# Tuning a minibinder against a GGDEF domain protein

The target is a GGDEF domain-containing protein from unclassified Acidobacteriota, possibly just one domain of it.

Target sequence: MGTSSLTIVKGQHIVLSVNWFGFILQWALRQALRHTHYLTLVTIRATRAHVGWTVDIGAPALTDIAEVVGPTIRETDLIGELDDGRLGLLLSHADDAAALRIIQRFGETLGDVQFSVSLAFVIGAACCPTNGIDMRALVAHAMSHPVLNVPARPPVFAAPSLLMTV

Starting design, an 88-residue minibinder: DNVLLMRVVGDDLDDFIELAAEFFYENGFALELDIERIPEDEIEYPDALYAELDAGKPQYEVLLTLSERSAADEGKTPAELTRIRRHQ

Every structure and outcome here is computed, and no affinity is measured.

The binder's first helix lies against the target helix bearing Trp20, Trp27, Arg30 and Arg34, flanked by hydrophobic side chains from the binder's strands. Its second helix and the preceding loop meet target Arg74, Ile102 and Arg105. Each candidate is compared with the working design, the best so far.

## p.Asp15Trp + p.Phe23Asp + p.Leu49Tyr

Are these substitutions predicted to improve binding, or are they a liability?

Result: A severe liability. No reliable pose emerges. In the binder's helices, Asp15 loses the charge that pairs with target Arg34, and Phe23, beside target Trp27, becomes an acid. Either could be costly, as could enlarging Leu49.

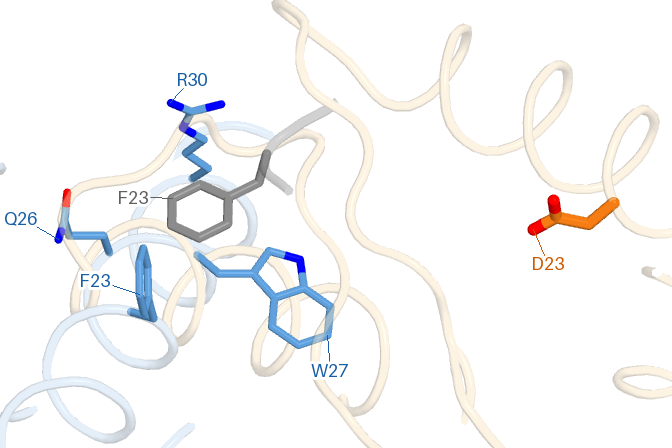
p.Phe23Asp overlaid on the earlier pose near target Phe23, Trp27 and Arg30, with old side chains gray, new ones orange and target residues blue. Only one of the repeated predictions is pictured each time, with dashes for its possible hydrogen bonds; some don't hold up in repeat predictions, and the text doesn't count them.

## p.Val3Ile + p.Glu18Pro + p.Leu49Asp + p.Leu66Met

Does predicted binding rise?

Result: No, it falls. The binder's strand substitutions keep their contacts, but Pro18 gives up the salt bridge to target Arg34, and Asp49 leaves target Arg101 and Ile102. Proline may also distort the first helix.

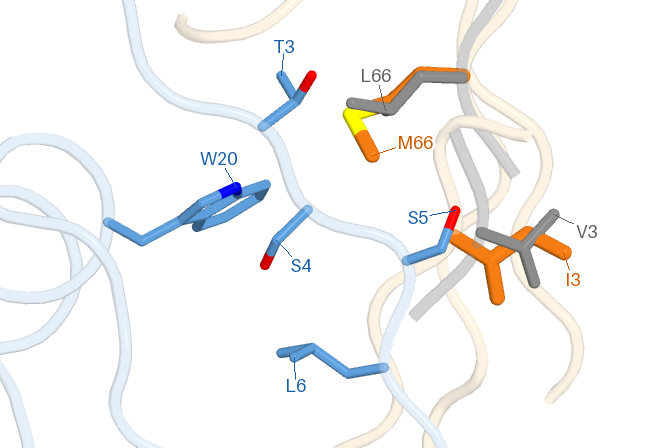
p.Val3Ile and p.Leu66Met near target Leu6 and Trp20, with the old binder superimposed.

## p.Leu4Tyr + p.Phe16Tyr + p.Leu19Ile + p.Gln59His

How would modelled binding shift?

Result: It would probably not shift. Binder Tyr4 loses target Ile24 and binder Tyr16 loses target Trp27, while binder Ile19 reaches further along the target helix. Gains and losses may cancel.

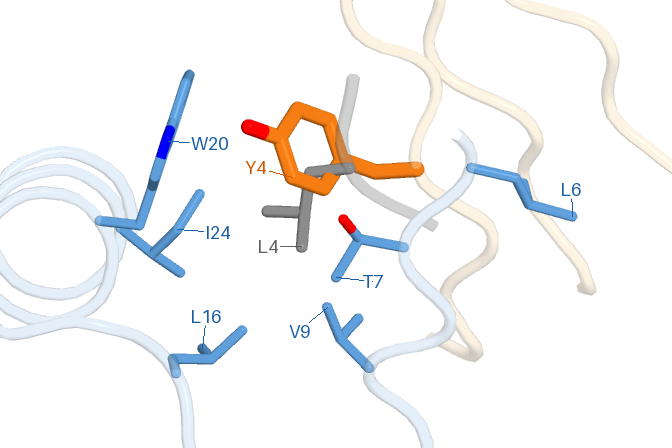
p.Leu4Tyr among target Leu16, Trp20 and Ile24.

## p.Phe16Asn + p.Glu26Asn + p.Tyr50Asn + p.Leu66Val

Would this variant lose grip in the prediction?

Result: Yes, its grip would loosen. The binder docks differently, and its Asn50 abandons the patch around target Ile73 and Ile102 that tyrosine covers. Small amides probably cannot replace the aromatic rings, or binder Glu26's charge opposite target Arg30.

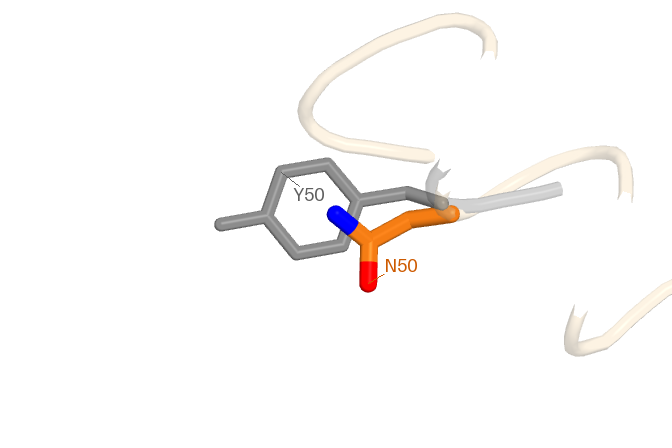
p.Tyr50Asn with the old binder superimposed and no target residue near enough to draw.

## p.Phe16Val + p.Leu49Met + p.Leu64Glu

Is this set an expected improvement or a liability?

Result: A major liability. The model finds no convincing complex. Binder Phe16 and third-strand Leu64 both rest on target Trp27, so shrinking one and charging the other plausibly spoils that hydrophobic contact.

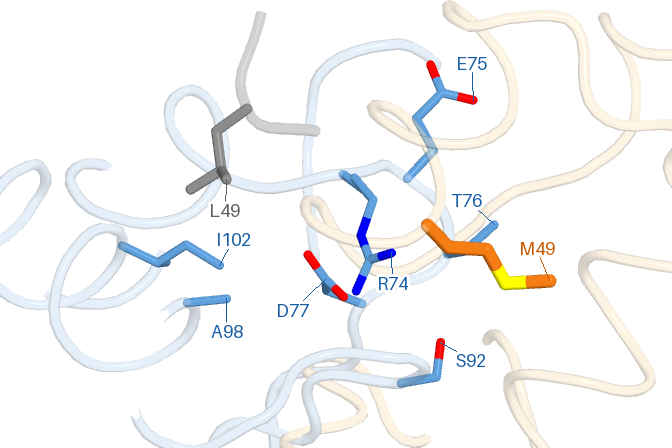
p.Leu49Met overlaid on the earlier pose near target Arg74, Ala98 and Ile102.

## p.Glu18Lys + p.Leu19Glu + p.Asp47Glu

Does computed binding rise?

Result: Yes, it rises, and this becomes the working design. In a shifted pose, binder Glu19 takes over the salt bridge to target Arg34 from position 18 and hydrogen-bonds to target Gln31 and His35. Binder loop residue 47, now longer, switches from target Arg105 to Arg74. The credit cannot be divided.

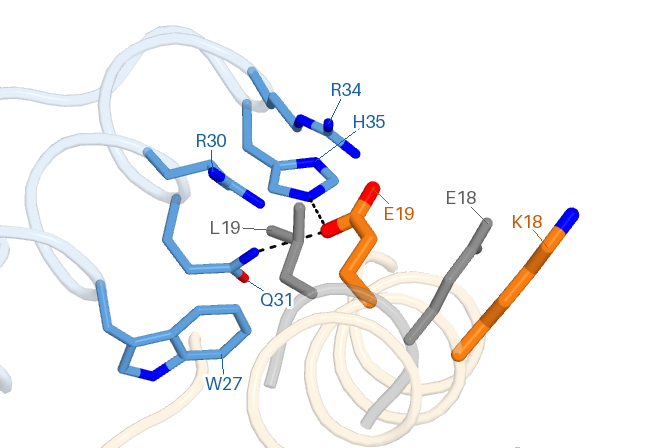
p.Leu19Glu and p.Glu18Lys facing target Gln31, Arg34 and His35.

## p.Leu4Arg + p.Glu44Gln

How would predicted binding respond?

Result: It would likely weaken sharply. Binder loop position 44 has no lasting contact either way. Suspicion falls on first-strand Arg4, which loses target Ile24 and brings a charge beside target Leu6 and Trp20 as the pose shifts.

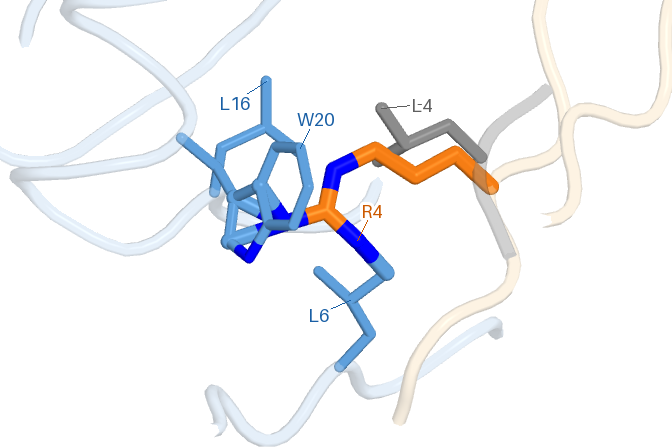
p.Leu4Arg near target Leu6, Leu16 and Trp20, with the old binder superimposed.

## p.Val9Met + p.Phe24Ile + p.Leu66Pro

Would the modelled grip loosen?

Result: Yes, considerably. Binder Ile24 trades target Phe23 and Trp27 for Trp20, and binder Met9 moves from target His93 to Thr76. Binder Pro66 loses target Trp20 and, lacking a backbone NH, may disrupt its own strand.

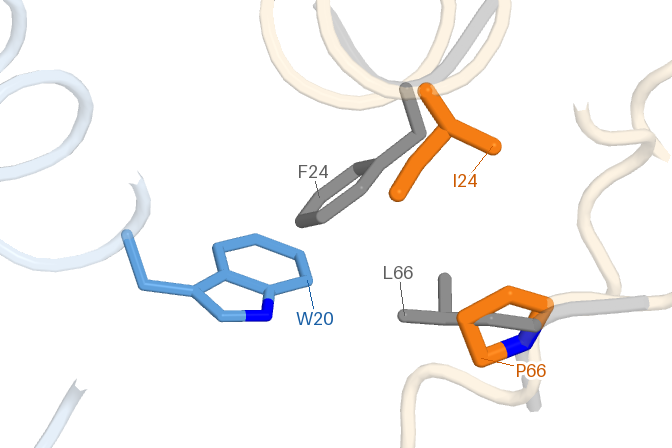
p.Phe24Ile and p.Leu66Pro beside target Trp20, with the old binder superimposed.

## p.Leu5Asn + p.Phe29Tyr

Do these improve predicted binding, or are they a liability?

Result: Neither; they are neutral. On the binder's strands, Asn5 retains only target Ile8, and Tyr29 only target Phe23. The shifted pose restores binder Leu4's contact with target Trp20, perhaps compensating.

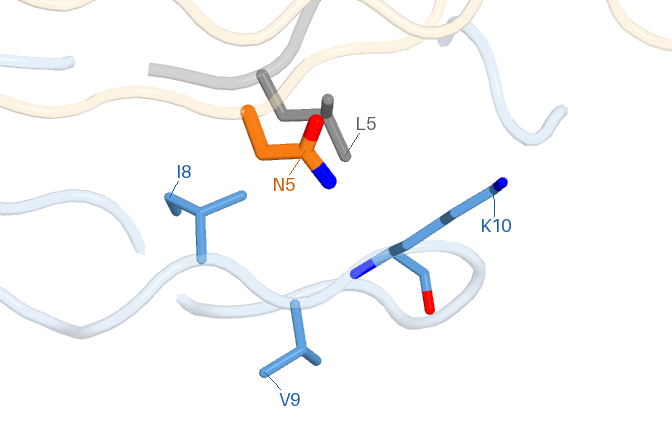
p.Leu5Asn near target Ile8, Val9 and Lys10, with the old binder superimposed.

## p.Glu19Asp + p.Ala51Thr

Does modelled binding rise?

Result: No, it stays flat. The shorter acid still reaches target Gln31 and Arg34, though its hydrogen bond to target His35 goes. Binder Thr51, in the second helix, only grazes the target.

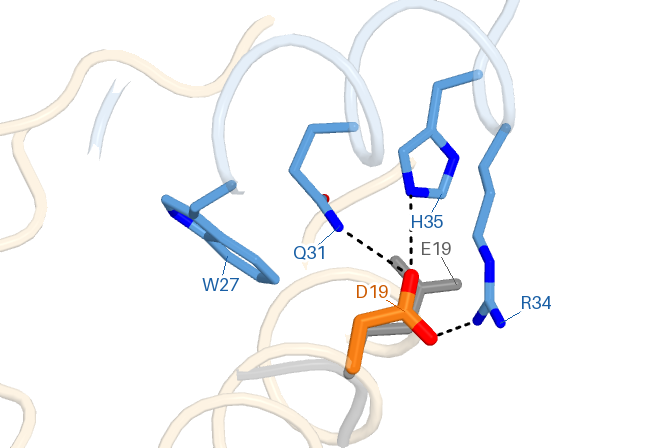
p.Glu19Asp among target Trp27, Gln31, Arg34 and His35.

## p.Asn27Val + p.Pro46Tyr + p.Ala51Tyr + p.Asp54Leu

How would computed binding change?

Result: It would likely weaken drastically. No dependable pose remains. Binder Leu54 cannot keep aspartate's salt bridge to target Arg74, and the bulky tyrosines may crowd the interface, though neither explanation is tested alone.

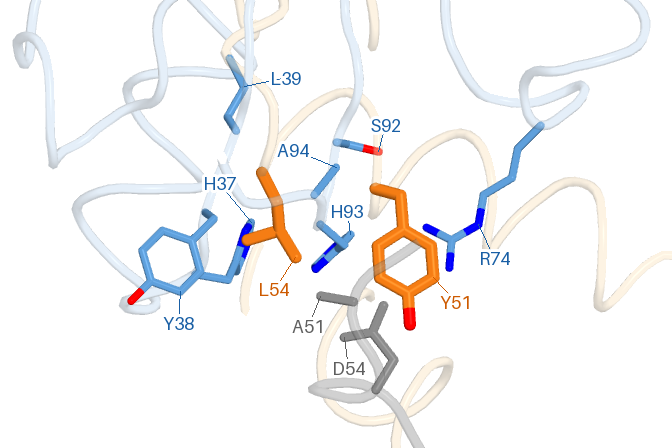
p.Asp54Leu and p.Ala51Tyr overlaid on the earlier pose near target Arg74 and His93.

## p.Val3Thr + p.Lys18Glu + p.Glu47Asp + p.Leu49Ala

Would this variant be expected to lose grip?

Result: Yes, a great deal. Binder Ala49 loses leucine's contacts with target Ile102 and Arg105, while binder Asp47 leaves target Arg74 for Arg101 and Arg105. Those new salt bridges apparently cannot offset the losses.

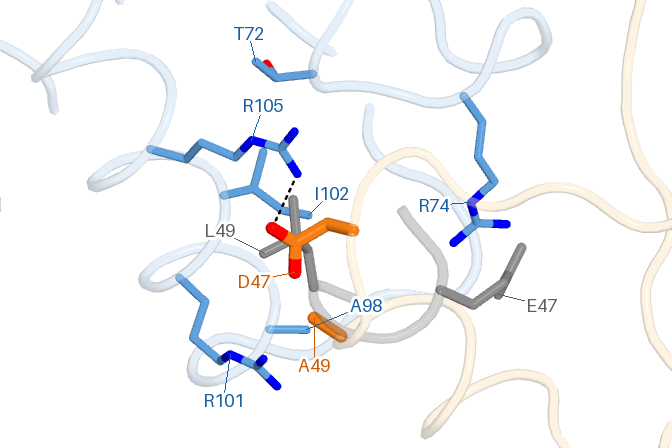
p.Leu49Ala and p.Glu47Asp near target Arg74, Arg101, Ile102 and Arg105.

## p.Ala20Gly + p.Phe23Leu

Is this pair a predicted improvement or a liability?

Result: An improvement, and the new working design. Both first-helix side chains shrink. Binder Leu23 keeps target Trp27 and Arg30, trading target Phe23 for Gln26, while binder Gly20 hardly meets Trp27. The extra room may permit the accompanying shift, which brings binder Met6 onto target Ile24 and Leu78.

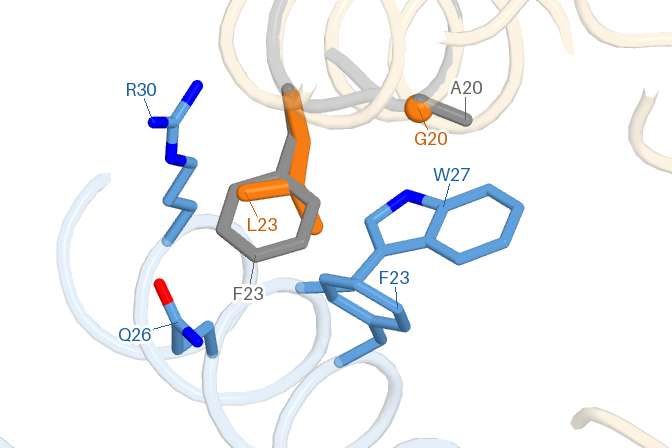
p.Phe23Leu and p.Ala20Gly near target Gln26, Trp27 and Arg30, with the old binder superimposed.

## p.Val8Ile + p.Lys18Glu + p.Glu19Leu + p.Gln59Thr

Does predicted binding rise?

Result: Yes, it rises, and the working design takes all four. Binder Glu18 replaces a like-charge encounter with target Arg34 by a salt bridge, while binder Leu19 lies against target Arg30, Gln31 and Arg34. These reverse earlier substitutions, suggesting that context matters. The binder's strand residues Ile8 and Thr59 merely brush target Thr76.

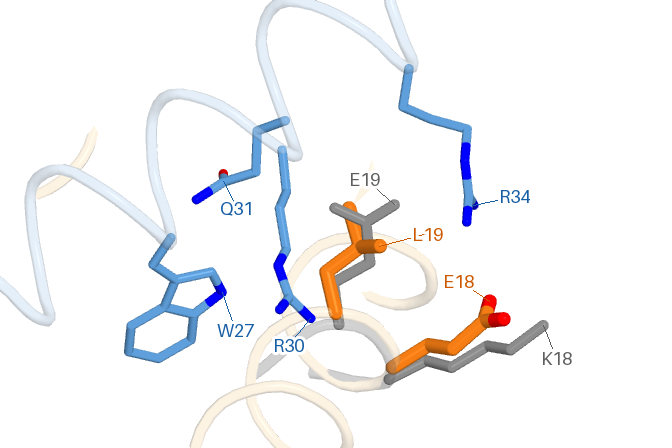
p.Glu19Leu and p.Lys18Glu facing target Arg30, Gln31 and Arg34.

## p.Leu19Glu + p.Leu64His

How would modelled binding shift?

Result: It would likely weaken greatly. Binder Glu19 pairs with target Arg34 but gives up leucine's packing, and binder His64 loses target Trp20. Since Glu19 works in earlier designs, the more polar residue at 64, or the acid now next door at 18, may be responsible.

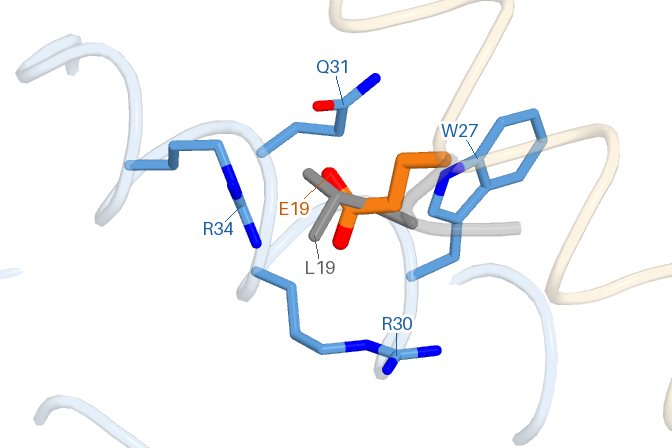
p.Leu19Glu near target Arg30, Gln31 and Arg34.

## p.Leu5Ile + p.Asp15Glu + p.Gly20Ala + p.Glu22Ala

Would the computed grip loosen?

Result: Yes, it would. Binder Glu15 preserves aspartate's contacts. Binder Ala20 regains target Trp27, but binder Phe24 loses it, so the added methyl may hinder a closer fit. The contacts leave the cause uncertain.

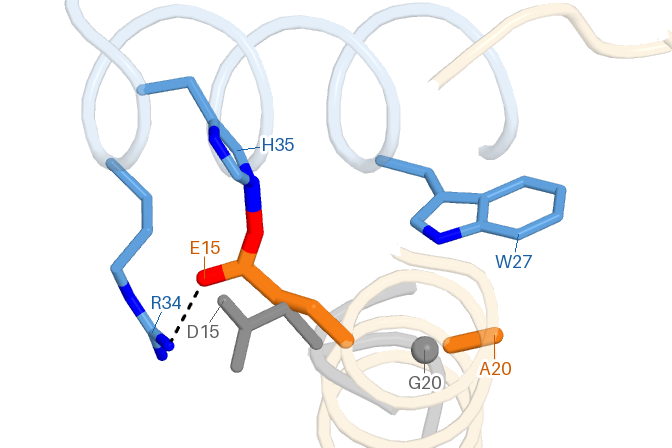
p.Asp15Glu and p.Gly20Ala near target Trp27, Arg34 and His35.

## p.Glu26Phe + p.Tyr45Leu

Do these improve expected binding, or are they a liability?

Result: They are a liability. Binder Phe26 forfeits the salt bridge to target Arg30, and binder Leu45 leaves target Arg74. The pose changes, suggesting that these contacts help to orient the binder.

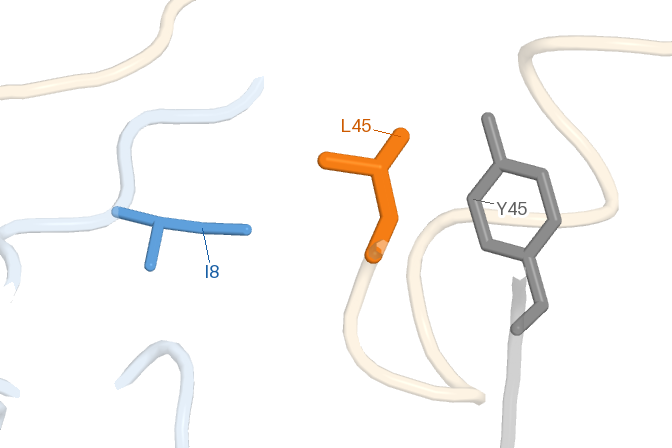
p.Tyr45Leu near target Ile8, with the old binder superimposed.

## The final design

The best design comes from p.Val8Ile + p.Lys18Glu + p.Glu19Leu + p.Gln59Thr and is predicted to bind far better than the start, with a confidently modelled interface. Its net changes are p.Val8Ile + p.Ala20Gly + p.Phe23Leu + p.Asp47Glu + p.Gln59Thr.

Final sequence: DNVLLMRIVGDDLDDFIELGAELFYENGFALELDIERIPEDEIEYPEALYAELDAGKPTYEVLLTLSERSAADEGKTPAELTRIRRHQ

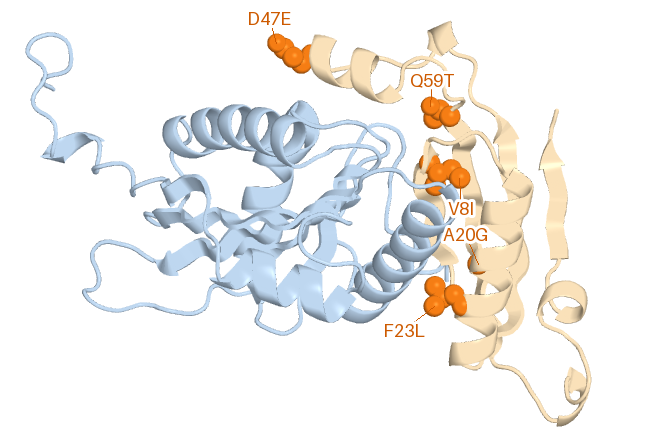
The final complex, with the target pale blue, the binder pale orange and side chains that differ from the start as orange spheres.

## What this target wants

The predictions favor hydrophobic cover for target Trp20, Ile24 and Trp27, supplied by binder Leu4, Met6, Phe16, Leu23, Phe24, Leu64 and Leu66, with little bulk at position 20. They also favor binder Leu49 and Tyr50 over target Ile102.

The target's arginines call for acids. Binder Asp15 and Glu18 meet target Arg34, Glu26 meets Arg30, Glu47 meets Arg105, and Asp54 meets Arg74. Binder position 19 accepts a hydrophobic or acidic side chain, depending on context.

Because substitutions come in groups, individual blame is tentative. Still, the predictions discourage charges within the hydrophobic patch, prolines in the contacting helix or strand, replacing binder Leu49, and removing the acids at binder positions 15, 26 and 54.